# Reading the interface between a minibinder and a VapC toxin

The target is a bacterial VapC family toxin from a type II toxin-antitoxin system, or possibly one domain of it. Its site spans helices and loops, mixing aromatic and aliphatic side chains with acidic and basic ones.

Target sequence: MCQEPEFLHGSGLRCSAGGFQRVHVKYLLDTNAWVGFFEGRDGFGRHARQKMEEQPASCGISLASVWEAAIKVGLGKLKLAYDLEKDLPRLVERNGFHFLGLELGDAAAVQALEQIHRDPFDRIQVCQARRLGSTVLSSDPVFEKYGLKRIW

Starting minibinder, 86 residues: MPKLTPSEVIRRLRREAEQARFVVVFFRMALLPAVGAGALEGILEKPETREALARFRAAIRDERDKRAFERGARLALELARRMAAQ

Structure prediction before any mutation:
């Protein structure tokens, strides 16, 4: 029996009883979406919250987003109630979400990405969302400027 | 009477619990999944639950706030039990 962690590699594969199978990541969560969700914040993002509650197995958190969060925690710009290494994997698994790894193709696609803004974490997530056909759950309208669907 | 939903529990915890951020995270990590699995009995005795509670408690500096977190975790468990019973 293959019992892999609940990480989806960049290809969207997940180990199951019958081997690996593709998991459809319909919603890509930006940092504010998953932080606010796990902390139970209310207000903004009501529609994004609804999708995360109703279709958690379709929600993915990019490792680029986790990397961004880790930098902000280290700089004192983000304060979390939990540890990114010890607690976040359990939160993701227990709430039915998936991690999404980085593919070489996603990172490389940034070289040709439109010069709309500078945030490198948003830019690689744009490439991930385009490859996967995902809707972005984010308060930032910049994702729509790249032609992505956005819910908040 | 409307059913007690996860969203309503979380709103109540945000309103009523001191250290609510820690309490809500504990609820989502341990309690809510246990409601769905029918596994709330003995939840506080499970090693992974004890480890998570210890880490949350350790992240809180003030002893009074640690006790407030523990009270909030008990409230969250009570609400999870009510969810399981409906």
């Amino acid at each position: 029996m293959c019992q892999e962690p609940e990480f989806l590699h960049g290809s969207g594969l997940r180990c199951s009883a019958g081997g690996f199978q593709r998991v459809h990541v319909k919603y890509l969560l930006d940092t504010n979406a998953w932080v606010g969700f796990f902390e139970g914040r209310d207000g903004f993002g009501r529609h994004a919250r609804q999708k995360m509650e109703e279709q958690p197995a379709s929600c993915g958190i990019s490792l680029a987003s986790v990397w961004e969060a880790a930098i902000k925690v280290g700089l004192g710009k983000l304060k979390l109630a939990y540890d990114l290494e010890k607690d976040l994997p359990r939160l993701v698994e227990r709430n039915g979400f998936h991690f999404l790894g980085l593919e070489l193709g996603d990172a490389a696609a940034v070289q040709a990405l439109e010069q709309i803004h500078r945030d490198p974490f948003d830019r690689i997530q744009v490439c991930q969302a385009r490859r996967l056909g995902s809707t972005v759950l984010s308060s930032d309208p910049v994702f729509e400027k790249y032609g992505l669907k956005r819910i908040w | 009477m409307p059913k007690l939903t996860p969203s309503e529990v979380i709103r109540r915890l945000r309103r009523e619990a001191e250290q609510a951020r820690f309490v809500v995270v504990f609820f989502r990590m341990a309690l809510l999944p246990a409601v769905g699995a029918g596994a709330l009995e003995g939840i506080l005795e499970k090693p992974e639950t004890r480890e998570a509670l210890a880490r949350f408690r350790a992240a809180i500096r003030d002893e009074r706030d640690k006790r407030a977190f523990e009270r909030g975790a008990r409230l969250a468990l009570e609400l999870a039990r009510r969810m399981a019973a409906q």

All structures and binding outcomes here are computed, and none has been tested experimentally. Each round mutates the parent, meaning the best design so far. Residues belong to the binder unless marked as the target's.

## Round 1

What do Phe22His and Ala59Arg do together?

Prediction: They improve modelled binding and are carried forward. On helix 3, Ala59 has no stable partner, whereas Arg59 packs against target Tyr82, hydrogen-bonds to its backbone and forms a salt bridge with target Asp83. Position 22, on helix 2, keeps its contact with target Ala81. Arginine's reach plausibly helps, though neither mutation is tested alone.

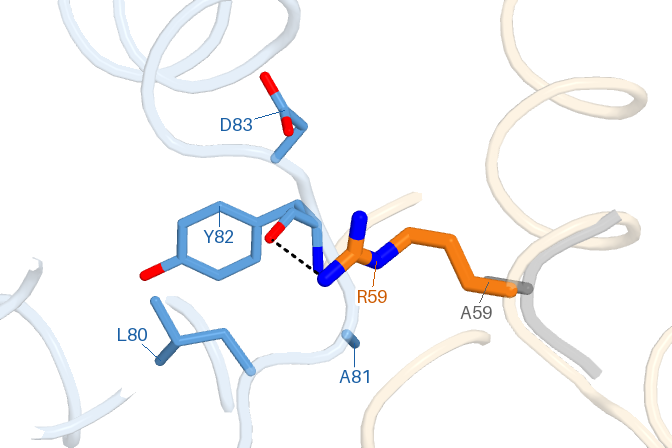
Ala59Arg, with the old side chain gray, the new one orange, and target Leu80, Ala81, Tyr82 and Asp83 blue. These views use one predicted model apiece and draw its polar contacts as dashes; the text goes by what most predictions agree on, which may be fewer bonds.

## Round 2

How does helix 2 take Val24Asn and Arg28Val?

Prediction: The variant is far less likely to bind, by the model, so the parent stays. In the parent, Val24 rests against target Glu39, while Arg28 hydrogen-bonds to the backbone of target Phe37 and packs against target Phe37, Phe38 and Asn95. The variant cannot be placed reliably, so loss of these contacts is only a possible explanation.

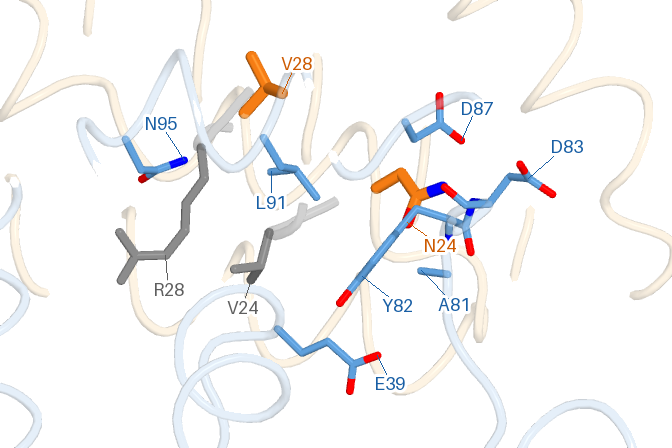
Arg28Val and Val24Asn laid onto the parent's pose, with target Glu39, Tyr82, Leu91 and Asn95.

## Round 3

What follows from Arg21Gln with Arg55Asp?

Prediction: The pair is expected to impair binding and is dropped. On helix 2, Gln21 still touches target Glu39 but loses arginine's salt bridge to it and the hydrogen bond to target Lys79's backbone. On helix 3, Asp55 pairs with target Lys86 but puts negative charge beside target Asp87, formerly a salt-bridge partner. Either change could be costly.

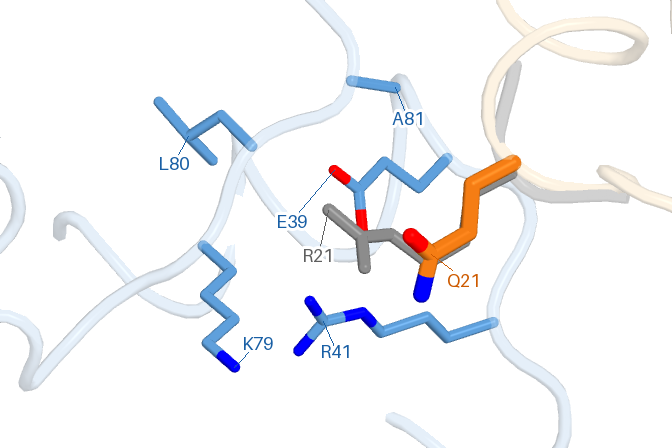
Arg21Gln beside target Glu39, Arg41, Lys79 and Ala81.

## Round 4

How do Arg21Tyr and Val25Ala fare?

Prediction: They come out far behind the parent, with no dependable bound structure. Tyrosine lacks the charge that pairs Arg21 with target Glu39. Alanine is probably too small to replace Val25, which nestles against target Glu39, Tyr82 and Leu91 from helix 2.

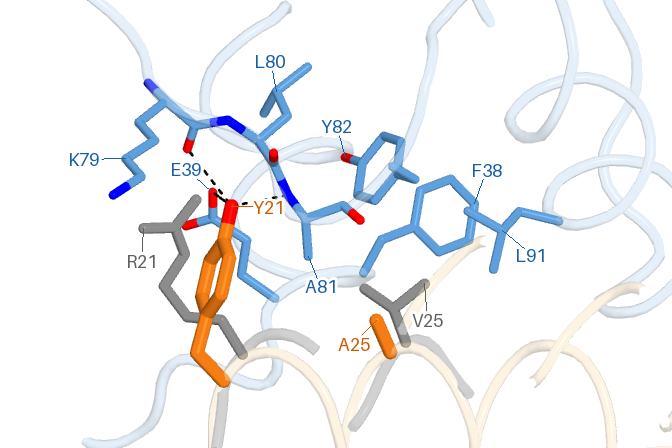
Arg21Tyr and Val25Ala with target Glu39, Lys79, Tyr82 and Leu91.

## Round 5

What is the effect of Ile10Tyr plus Arg28Asp?

Prediction: Modelled binding is severely impaired, and the parent stands. Ile10, on helix 1, only grazes target Gly40, while Arg28 lies against target Phe37 and Phe38. Aspartate's short side chain cannot donate arginine's hydrogen bond to the target backbone, a plausible cost, although the variant's placement is uncertain.

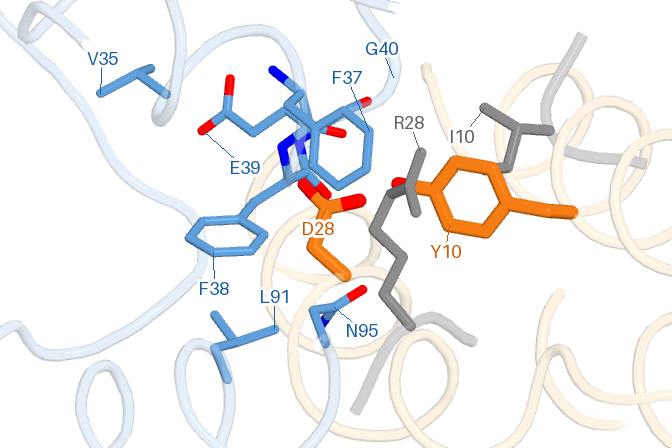
Arg28Asp and Ile10Tyr laid onto the parent's pose, near target Phe37, Phe38 and Gly40.

## Round 6

What happens when Arg11Glu reverses a charge on helix 1?

Prediction: Binding becomes far less likely, by the model, and Arg11 stays. It sits near target Arg49, so glutamate might be expected to turn repulsion into attraction. Yet the variant finds no convincing position on the target, and the contacts do not explain why.

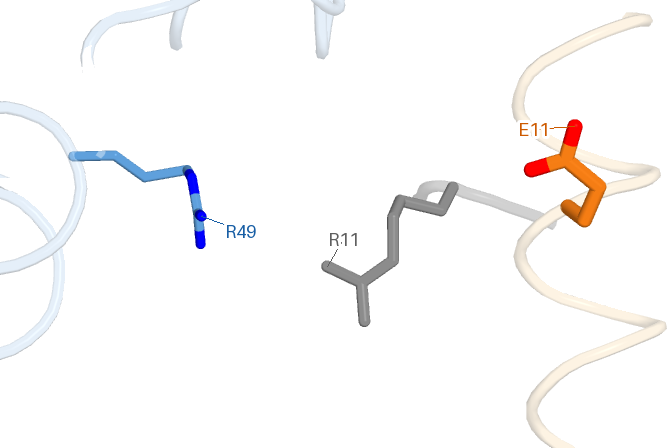
Arg11Glu laid onto the parent's pose, beside target Arg49.

## Round 7

Does Gly36Arg change anything?

Prediction: It comes out ahead and joins the parent. Neither residue at this helix 2 position makes lasting contact with the target, and Arg59 loses its salt bridge to target Asp83, so the contacts offer no explanation. Arginine favors helices more than glycine does, which may steady the binder itself.

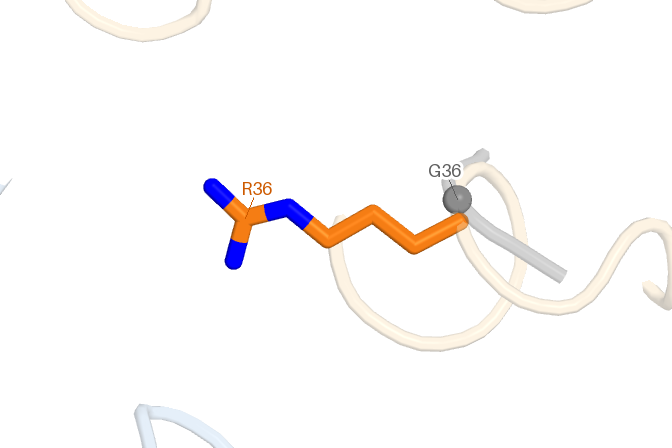
Gly36Arg, with no target residue close enough to be drawn.

## Round 8

Where do Arg28Trp and Glu48Lys leave the design?

Prediction: It falls far behind the parent. The binder shifts, and Trp28 keeps none of arginine's contacts with target Phe37, Phe38 and Asn95. On helix 3, Lys48 loses glutamate's light touch on target Arg90. A bulky ring and an added positive charge near that arginine could both contribute.

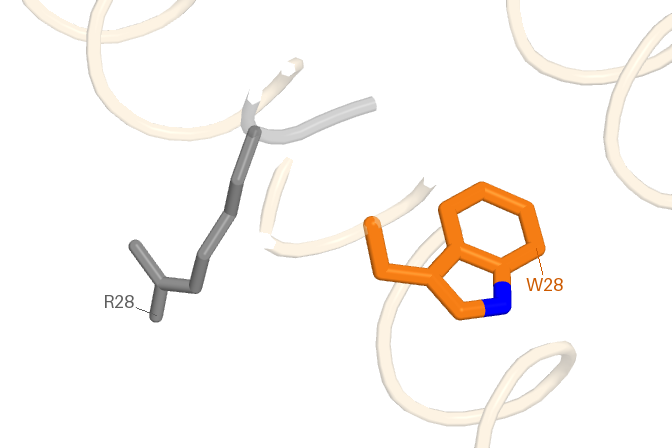
Arg28Trp, with the parent laid onto the variant's pose and no target residue drawn.

## Round 9

How does Ala30Ile with Phe56Leu compare?

Prediction: This variant is more likely to bind, by the model, and becomes the parent. Position 30, on helix 2, brushes target Arg94 before and after. On helix 3, Leu56 trades phenylalanine's packing against target Tyr82 for a faint contact with target Ala81. Elsewhere Glu51 gains a salt bridge to target Arg90, so the benefit may be indirect.

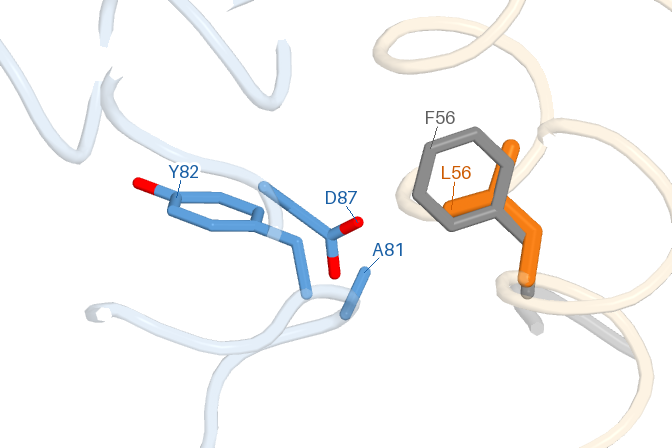
Phe56Leu near target Ala81, Tyr82 and Asp87.

## Round 10

What comes of Arg55Trp and Arg59Leu?

Prediction: They greatly impair computed binding and are discarded. Trp55 still lies against target Lys86 but loses the salt bridge to target Asp87. Leu59 still meets target Tyr82 but loses the hydrogen bond to its backbone. Packing alone seems a poor substitute for these polar interactions.

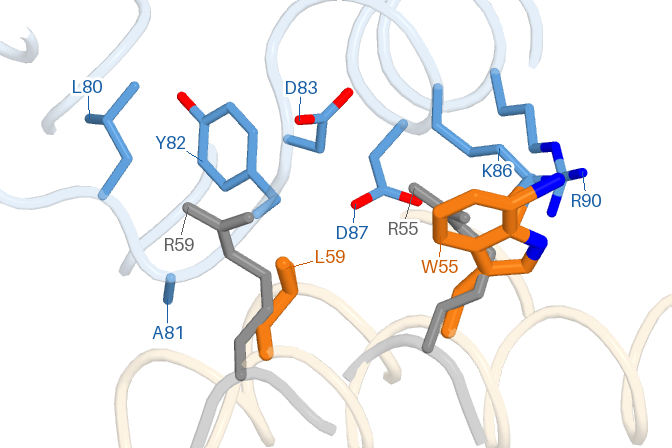
Arg59Leu and Arg55Trp with target Tyr82, Asp83, Lys86 and Asp87.

## Round 11

What does Arg28Ile do by itself?

Prediction: It puts the design far behind the parent. Isoleucine retains contact with target Phe38 but gives up the hydrogen bond and packing with target Phe37, along with a salt bridge to target Glu53. This single mutation isolates Arg28's importance, which probably rests on both its length and its charged tip.

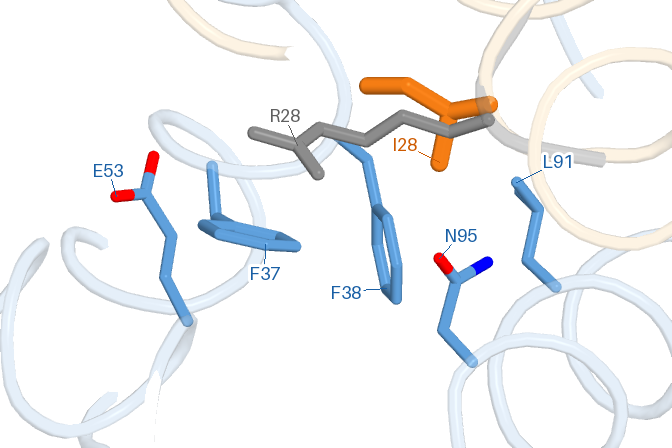
Arg28Ile among target Phe37, Phe38, Glu53 and Asn95.

## Round 12

How do Arg28Leu and Arg59His perform?

Prediction: They make binding less likely, by the model, and are not kept. Leu28 packs against target Phe38 and Asn95 but lacks arginine's bonds to target Phe37 and Glu53. His59 lies along target Ala81, Tyr82 and Asp83 without the backbone hydrogen bond. Lost polar contacts may again be responsible.

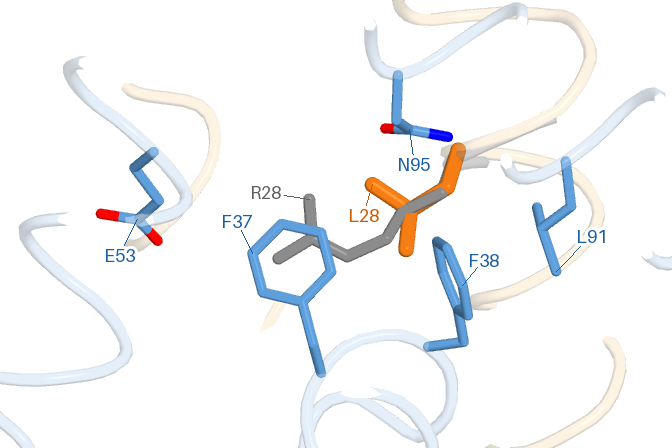
Arg28Leu among target Phe37, Phe38, Glu53 and Asn95.

## Round 13

What results from Arg28Lys with Glu48Arg?

Prediction: The pair comes out far behind, leaving the parent in place. Lys28 preserves the hydrogen bond to target Phe37 but loses target Phe38 and Glu53. Arg48 replaces salt bridges to target Arg90 and Arg94 with like-charge neighbors, and Glu51's bridge also disappears. Repulsion probably compounds the losses at position 28.

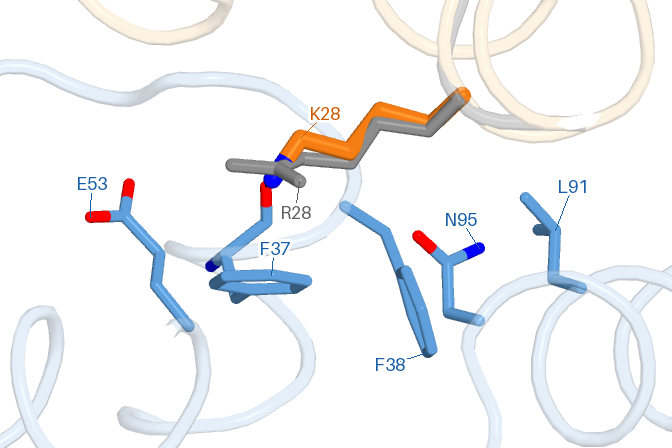
Arg28Lys among target Phe37, Phe38, Glu53 and Asn95.

## Round 14

What about His22Tyr together with Arg59His?

Prediction: Binding is expected to weaken, so the parent remains. Either ring at position 22 rests on target Ala81. His59 touches target Ala81 and Tyr82 but again lacks arginine's backbone hydrogen bond, a possible cause shared with round 12.

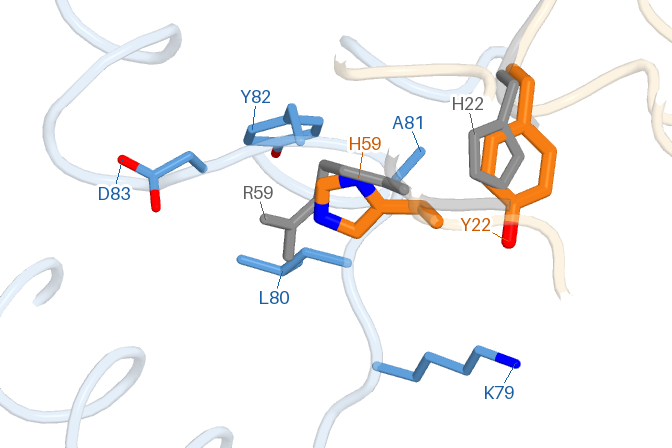
Arg59His and His22Tyr beside target Ala81, Tyr82 and Asp83.

## Round 15

How does the design respond to Ile10Tyr and His22Val?

Prediction: It is much less likely to bind than the parent, by the model. Tyr10 packs more fully against target Gly40, Val22 keeps the contact with target Ala81, and Arg28 stops packing against target Asn95. These modest changes do not account for so large a drop.

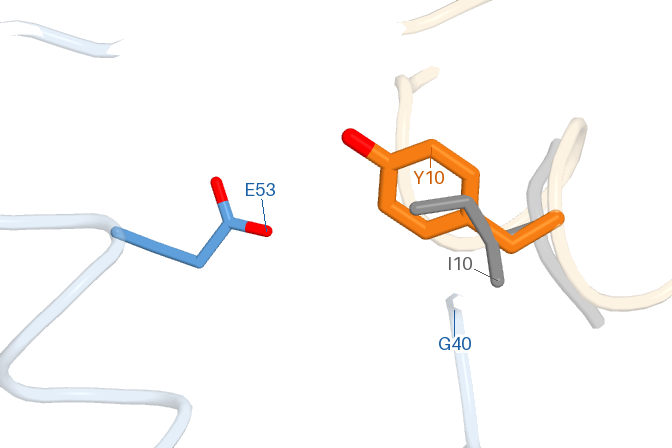
Ile10Tyr with target Gly40 and Glu53.

## Round 16

Which way do Met29Leu and Glu51Ala move the design?

Prediction: It comes out about level, and the parent is retained. On helix 2, Leu29 keeps methionine's contacts with target Arg90, Leu91 and Arg94, losing only target Asp87. On helix 3, Ala51 gives up the salt bridge to target Arg90, which appears dispensable in this combination.

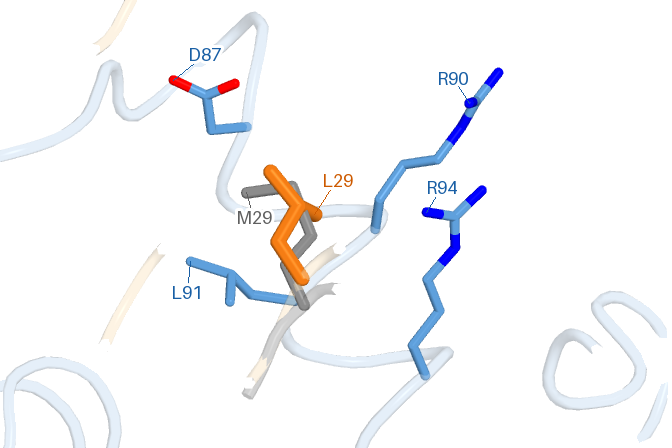
Met29Leu with target Asp87, Arg90, Leu91 and Arg94.

## Round 17

What do Ile10Val and Ala52Val bring?

Prediction: They improve modelled binding and are kept. Position 10 still only grazes target Gly40, as position 52 on helix 3 does target Arg90. Elsewhere, Glu48 gains packing against target Arg90, and Arg59 adds packing and a backbone hydrogen bond with target Ala81, while Arg28 loses packing against target Asn95. A subtle resettling may explain the gain.

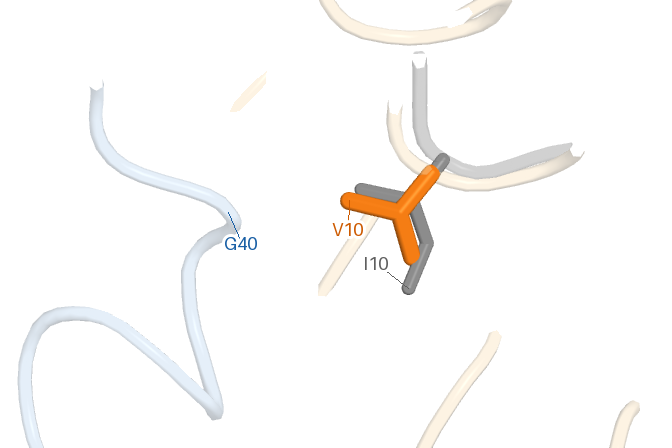
Ile10Val beside target Gly40.

## The resulting design

The best design overall comes from round 17 and is far ahead of the start in the prediction. It carries Ile10Val, Phe22His, Ala30Ile, Gly36Arg, Ala52Val, Phe56Leu and Ala59Arg.

Final sequence: MPKLTPSEVVRRLRREAEQARHVVVFFRMILLPAVRAGALEGILEKPETREVLARLRARIRDERDKRAFERGARLALELARRMAAQ

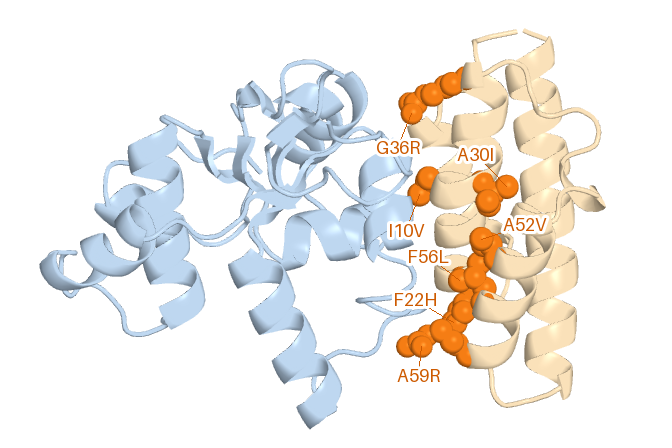
The whole final complex, with the target pale blue, the binder pale orange and side chains that differ from the start as orange spheres.

## What this target wants

The predictions favor an interface carried by binder helices 2 and 3. The clearest preference is arginine at 28, reaching target Phe37, Phe38 and Glu53. Paired mutations also suggest arginine at 59 for the backbone around target Tyr82, at 55 for target Asp87, and at 21 near target Glu39. They point to valine at 25 and methionine or leucine at 29 against target Leu91, and glutamate at 48 facing target Arg90 and Arg94.

The predictions argue against replacing Arg28, even with lysine, against trading polar contacts at 55 and 59 for packing alone, and against positive charge at 48 or glutamate at 11.